Q: What is the target?

A: A PB1 domain-containing protein from Rotaria, possibly just one domain of it. The site lies mostly on beta strands, with some adjoining loops, and mixes charged and hydrophobic side chains.

Q: The target sequence is: MVLFDLMMLSLLEVKSKFGAEFRRFELDRKNPIKFDDFHKLIEDLHGLQNIAFHITYLDKDGELLSINNDTIIEHMLRVYSGLLRIFVQRKGKEIVCQLDRETD

The starting binder, a nanobody numbered sequentially along its chain, is: QVKLQQSGGGLVQPGGSLRLSCAASESISGINLMGWYRQAPGNQRELVATITNGGSTNYADSVKGRFTISRDNAKNTVYLQMNNLEPGDTAVYYCNLDLISSSDDDNEYWGQGTQVTVSS

How are edits to the binder judged?

A: Nothing is measured in a lab; the structures and outcomes are all computed predictions. Each design is compared with the baseline, the best one so far.

Q: Take L33W/N96Q. Leu33 in CDR1 rests on target Phe87, and Asn96 in CDR3 hydrogen-bonds to target Lys17. Is my colleague right to expect poorer binding?

A: Yes, that is the prediction. No reliable pose emerges. Tryptophan may crowd Phe87, or the longer glutamine may misplace its amide.

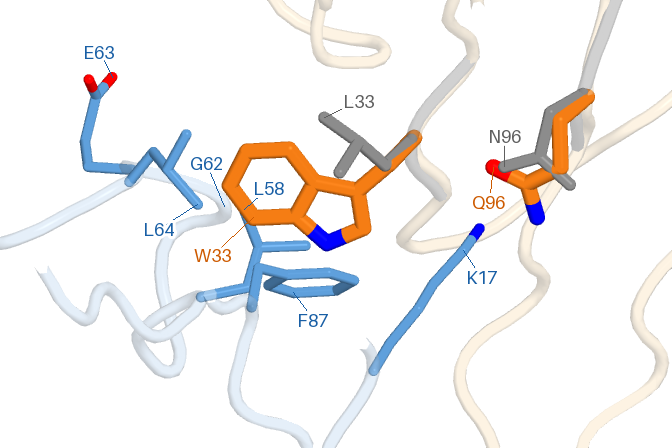
L33W/N96Q laid onto the baseline pose near target Lys17 and Phe87, with old side chains gray, new ones orange and target residues blue. Here and below, any dashes link polar atoms that lie close in one sampled model; only those that persist from model to model count as bonds in the text.

Q: L33G/S56G removes the side chain on target Phe87 and the CDR2 hydroxyl bonded to target Glu63. Keep or toss?

A: Toss; predicted binding worsens. The binder cannot be placed with confidence. Glycines offer neither contact and may loosen both loops.

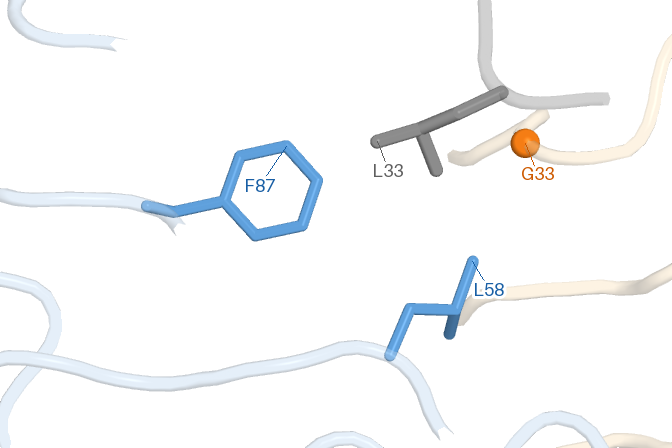
L33G beside target Leu58 and Phe87.

Q: L33S/N58Q changes that leucine on target Phe87 and CDR2's Asn58, which hydrogen-bonds to target Gln89. Does it make the binder less effective?

A: Yes, less effective in the prediction, with an uncertain pose. Small, polar serine seems a poor partner for an aromatic ring, though the glutamine may contribute.

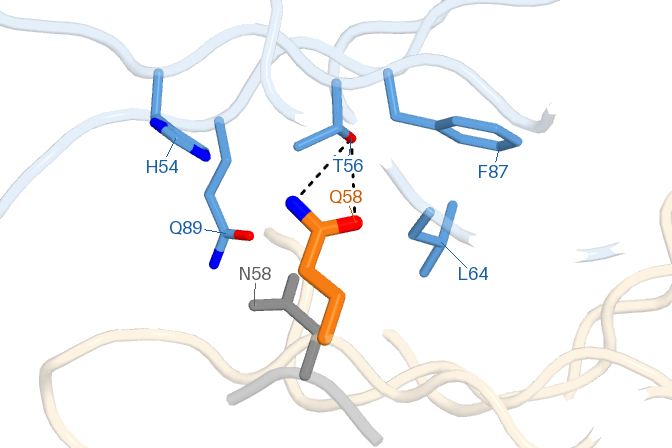
N58Q near target Thr56 and Gln89.

Q: Consider N32D/I100L/S102L. Asn32 in CDR1 grazes target Leu58. In CDR3, Ile100 lies against target Leu58 and Arg85, and Ser102 has no stable partner. Does predicted binding fall, as my colleague suspects?

A: It does, and no dependable pose remains. Leucine's different branching might fit less well at 100, but the added charge and the other leucine are also suspects.

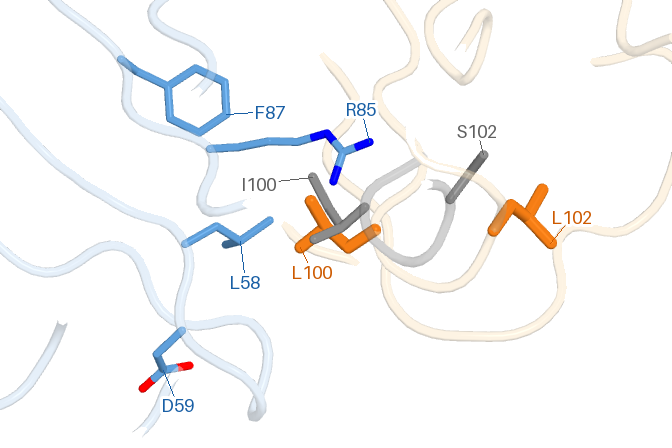
I100L/S102L near target Leu58 and Arg85.

Q: S56R/L99Q/S102H replaces the serine bonded to target Glu63, a CDR3 leucine that brushes target Arg85, and the unengaged Ser102. Keep or toss?

A: Toss; modelled binding weakens, and the placement is unclear. Arginine complements glutamate in charge, but may be too long here.

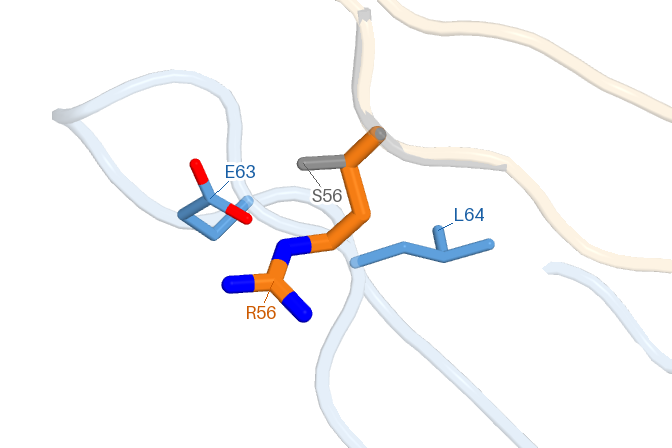
S56R laid onto the baseline pose beside target Glu63 and Leu64.

Q: In N96I/L99K, Asn96 starts out bonded to target Lys17, and Leu99 just reaches target Arg85. Is the result less effective?

A: Yes, by prediction, and it has no convincing pose. Isoleucine cannot accept the hydrogen bond, and lysine may be repelled by Arg85.

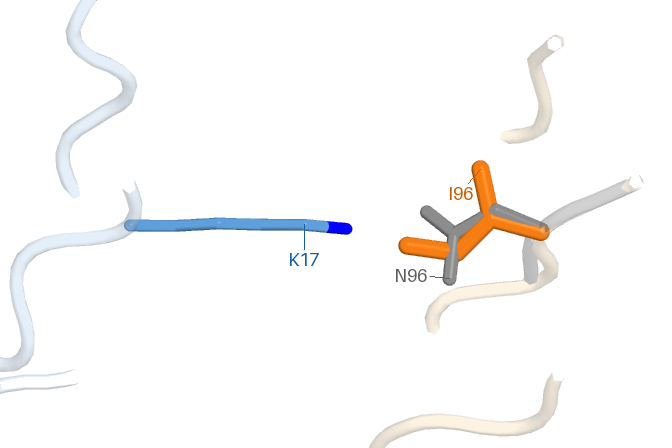
N96I laid onto the baseline pose beside target Lys17.

Q: I100N/N107E alters the isoleucine on target Leu58 and Arg85, and a CDR3 asparagine that skims Arg85. My colleague expects weaker binding. Is that so?

A: The prediction agrees, leaving the pose unresolved. Asparagine may sacrifice packing without supplying enough in return.

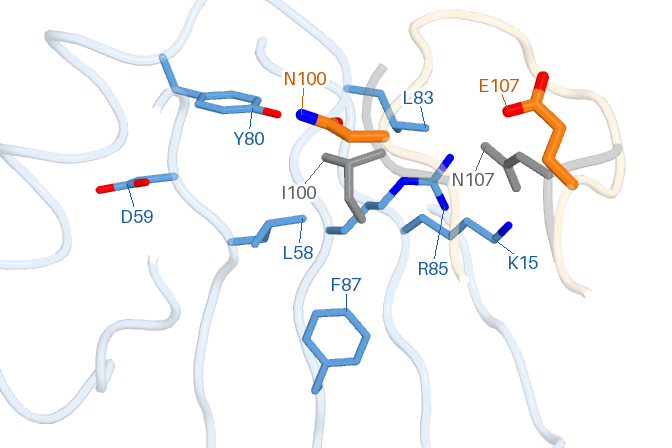
I100N/N107E near target Lys15, Leu58 and Arg85.

Q: Now I31R/T52Q/I100Q. Ile31 in CDR1 contacts target Leu58 and Lys60, Thr52 in CDR2 lightly touches target Leu58 and Gly62, and Ile100 meets target Leu58 and Arg85. Keep or toss?

A: Toss; computed binding worsens, with no trustworthy pose. Three longer, polar side chains around the target's Leu58 probably suit that hydrophobic spot poorly.

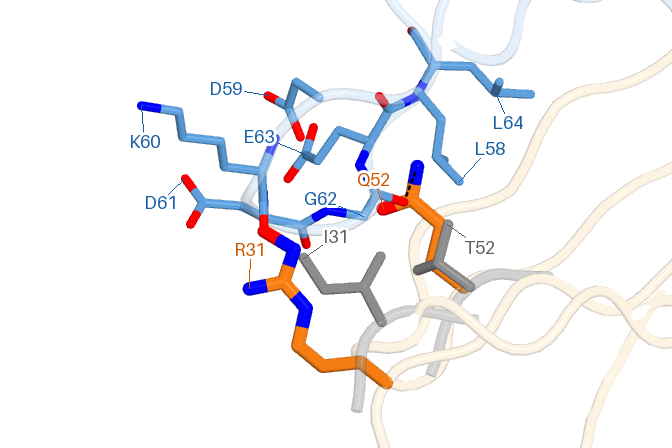
I31R/T52Q near target Leu58, Lys60 and Gly62.

Q: L33F/T50N/N58F changes the leucine on target Phe87, a CDR2 threonine grazing target Leu64, and the asparagine bonded to target Gln89. Does the binder become less effective?

A: Yes, the prediction is poorer and the pose doubtful. Either new ring could be too bulky.

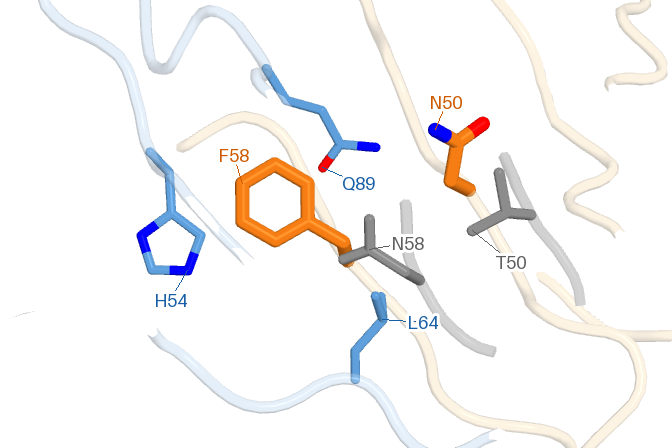
N58F/T50N near target Leu64 and Gln89.

Q: I31S/S56R replaces the isoleucine on target Leu58 and Lys60 and the serine bonded to target Glu63. Is my colleague correct to predict a loss?

A: Yes, predicted binding drops, and the binder finds no clear placement. Serine offers little hydrophobic surface, and arginine may again be oversized.

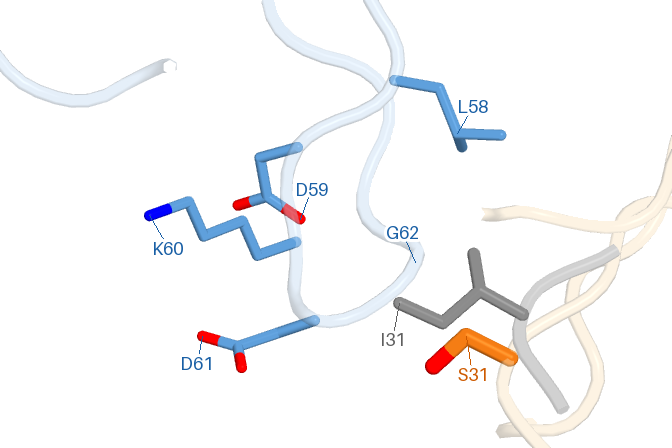
I31S near target Leu58 and Lys60.

Q: I31L/G54V changes that same isoleucine on target Leu58 and Lys60, plus a CDR2 glycine with no lasting contact. Keep or toss?

A: Keep; predicted binding improves greatly, making this the baseline. Leu31 retains both contacts, and Val54 packs on target Gly62. The binder's Thr52 now also packs there and hydrogen-bonds to the Gly62 backbone, while its Asp98 gains packing on target Lys17. Glycine leaves the target's backbone accessible, so valine plausibly fills an empty space, though neither edit is tested alone.

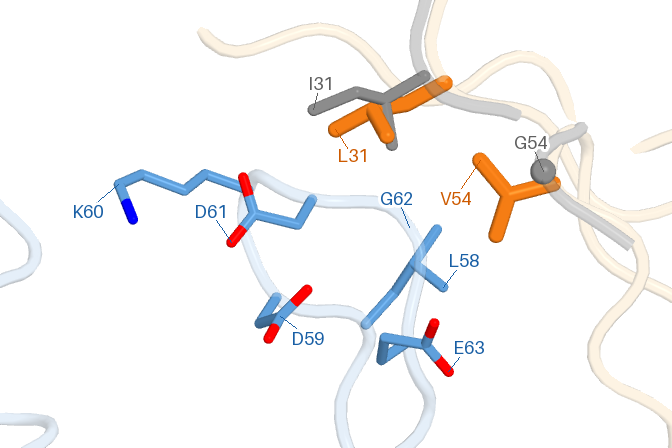
I31L/G54V near target Leu58, Lys60 and Gly62.

Q: In T57I/D98L, Thr57 in CDR2 has no regular partner, while Asp98 in CDR3 packs and forms a salt bridge with target Lys17. Is this design less effective?

A: No, it is predicted to be more effective and becomes the baseline. Leu98 packs on target Phe87, while Ile57 stays unengaged. The binder's Ser56 gains a bond to the target's Leu64 backbone, and its Asp61 one to target His54, though its Asn96 loses the bond to Lys17. Covering the aromatic ring may be worth more than the salt bridge, but Ile57 could help indirectly.

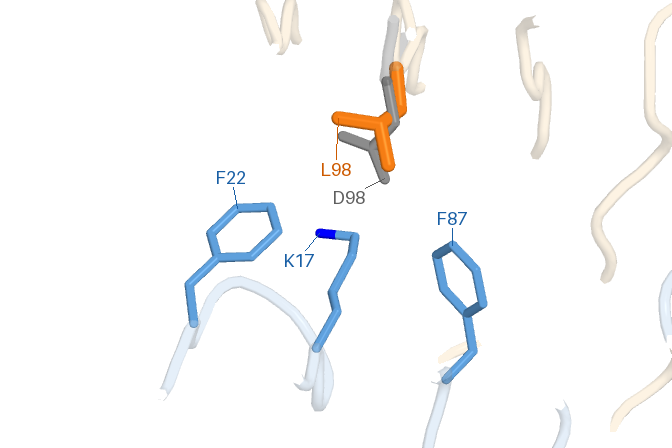
D98L near target Lys17, Phe22 and Phe87.

Q: Consider L33V/Y59D/L98G. Both leucines sit on target Phe87, Leu33 also touches target Leu64, and Tyr59 in CDR2 bonds through its backbone to target Gln89. Does binding suffer, as my colleague thinks?

A: Yes, in the prediction. Val33 contacts target Leu58 instead, Gly98 holds no contact, and Asp59 keeps the backbone bond. Uncovering Phe87 probably outweighs new contacts with target Lys93.

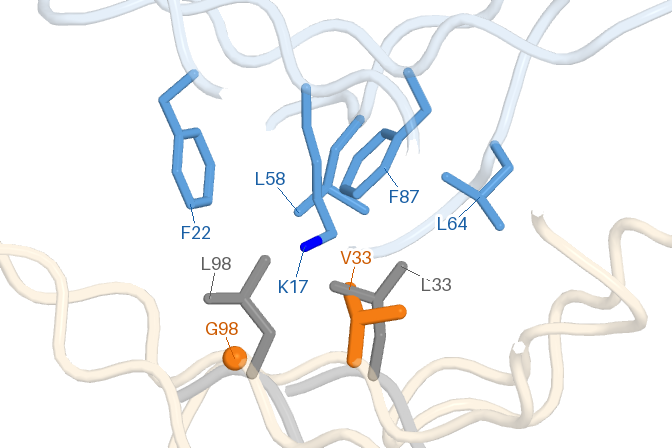
L33V/L98G near target Leu58, Leu64 and Phe87.

Q: L31I/T50Y/V54S changes the leucine on target Leu58, the threonine brushing target Leu64, and the valine on target Gly62. Keep or toss?

A: Toss; modelled binding is much worse. Ile31 still meets Leu58, Tyr50 bonds to target Lys17 and packs on target Phe87, and Ser54 bonds to the Gly62 backbone. However, the binder's Ser56 loses target Glu63. Those new bonds may not repay the loss of valine's packing, or tyrosine may displace CDR2.

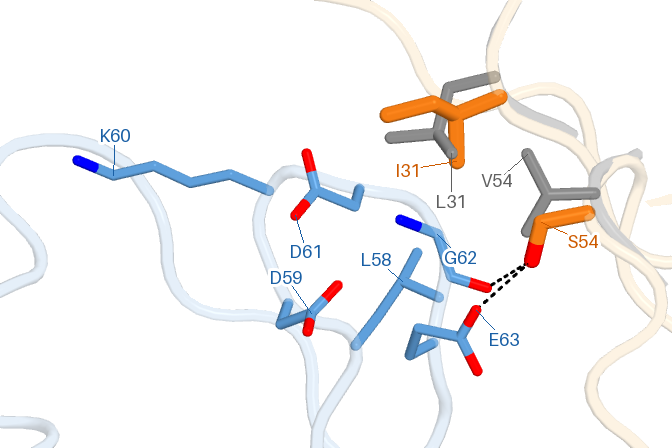
L31I/V54S near target Leu58, Gly62 and Glu63.

Q: In T52S/I100E, Thr52 bonds to the target's Gly62 backbone and packs on Gly62 and Leu64, while Ile100 rests on target Leu58 and Arg85. Does effectiveness drop?

A: No, predicted binding is about equal, so the baseline stays. Ser52 keeps the hydrogen bond, and Glu100 forms a salt bridge with Arg85. That bridge may offset the lost packing and the loss of binder Ser101's backbone bond to Arg85.

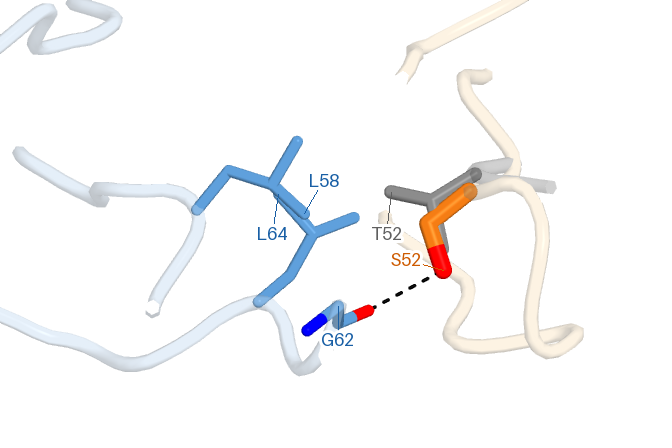
T52S near target Leu58, Gly62 and Leu64.

Q: L33F/T52I replaces the leucine on target Leu64 and Phe87 and the threonine bonded to target Gly62. Is my colleague right that it binds more poorly?

A: Yes, far more poorly by prediction, with no credible pose. Isoleucine lacks the hydroxyl that threonine and serine share, and phenylalanine may crowd its neighbors.

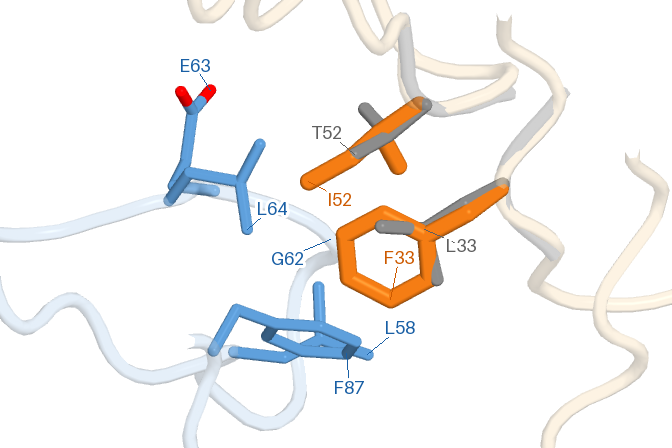
L33F/T52I laid onto the baseline pose near target Gly62, Leu64 and Phe87.

Q: Take I28L/N58L/S103G. Asn58 hydrogen-bonds to target Gln89, while Ile28 in CDR1 and Ser103 in CDR3 make no consistent contact. Keep or toss?

A: Keep; computed binding improves, and this becomes the baseline. The binder's Leu58 packs on target Thr56 and Gln89, Gly103 makes a backbone bond to target Arg85, and Leu28 stays unengaged. The binder's Asp104 also gains packing on target Arg24. Leucine may suit the nonpolar parts of Thr56 and Gln89, and glycine may let CDR3 bend closer, but the credit cannot be divided.

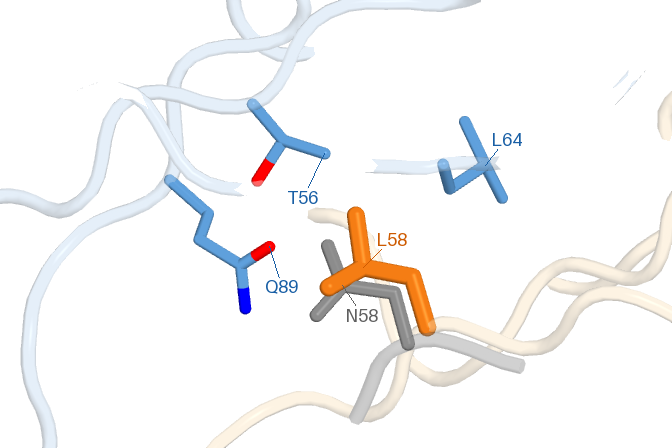
N58L near target Thr56, Leu64 and Gln89.

Q: L58Y/I100L/G103S changes the leucine on target Thr56 and Gln89, the isoleucine on target Leu58 and Arg85, and the glycine bonded to Arg85. Is the binder less effective?

A: Yes, much less in the prediction. Tyr58 keeps its predecessor's contacts and adds target His54, and Leu100 keeps both partners, but Ser103 loses Arg85. Binder Tyr59 also loses its backbone bond to Gln89, and binder Asp61 its bond to the target's Gly92 backbone. The larger ring may push these segments apart.

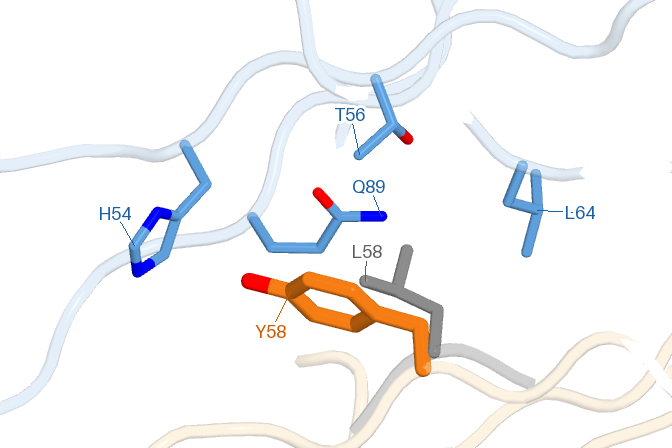
L58Y near target His54, Thr56 and Gln89.

Q: I100W/E108Y replaces the isoleucine on target Leu58 and Arg85, and a CDR3 glutamate that forms a salt bridge with target Lys17 and packs on target Phe22. Does my colleague's expectation of weaker binding hold?

A: Yes, predicted binding is far weaker, and the pose is no longer reliable. Tryptophan may not fit, and tyrosine cannot make the salt bridge.

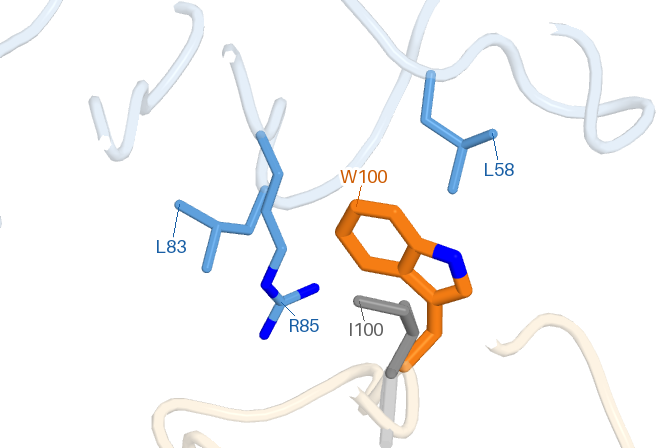
I100W near target Leu58, Leu83 and Arg85.

Q: Which design is best overall?

A: The one carrying I28L/I31L/G54V/T57I/N58L/D98L/S103G. Its modelled interface is confident, and its predicted binding is far better than the start's. Its sequence is: QVKLQQSGGGLVQPGGSLRLSCAASESLSGLNLMGWYRQAPGNQRELVATITNVGSILYADSVKGRFTISRDNAKNTVYLQMNNLEPGDTAVYYCNLLLISSGDDDNEYWGQGTQVTVSS

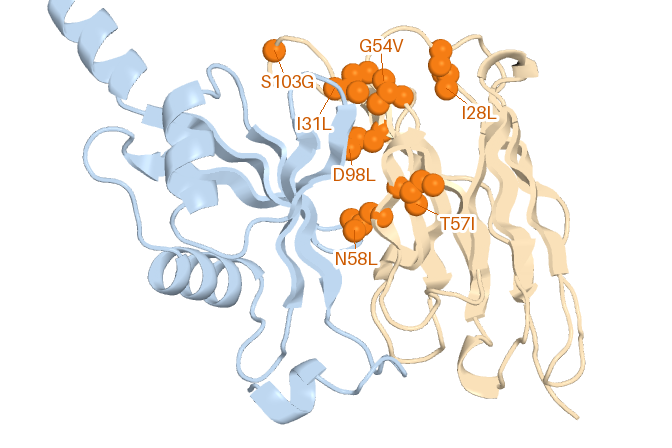
The final complex, with the target pale blue, the binder pale orange and side chains that differ from the start as orange spheres.

Q: What does this target want from a binder?

A: The predictions favor medium-sized aliphatic side chains across the strands, although every design combines edits, so individual preferences are inferred. Binder leucines at 33 and 98 cover target Phe87, Leu31 meets target Leu58, Val54 covers target Gly62, and the leucine at 58 lies on target Thr56 and Gln89.

Small hydroxyl-bearing residues suit binder positions 52 and 56, bonding to the target's Gly62 backbone and Glu63. In CDR3, the predictions favor glycine at 103 and isoleucine at 100, where glutamate also seems tolerated. The binder's Asp104, Asp106 and Glu108 supply acidic partners for target Arg24, Lys15 with Arg85, and Lys17, respectively.

The changes to avoid appear to be aromatic rings at binder positions 33, 50, 58, 100 and 108, arginine at 56, polar residues at 31, removing the hydroxyl at 52, and shrinking the side chains that cover target Phe87.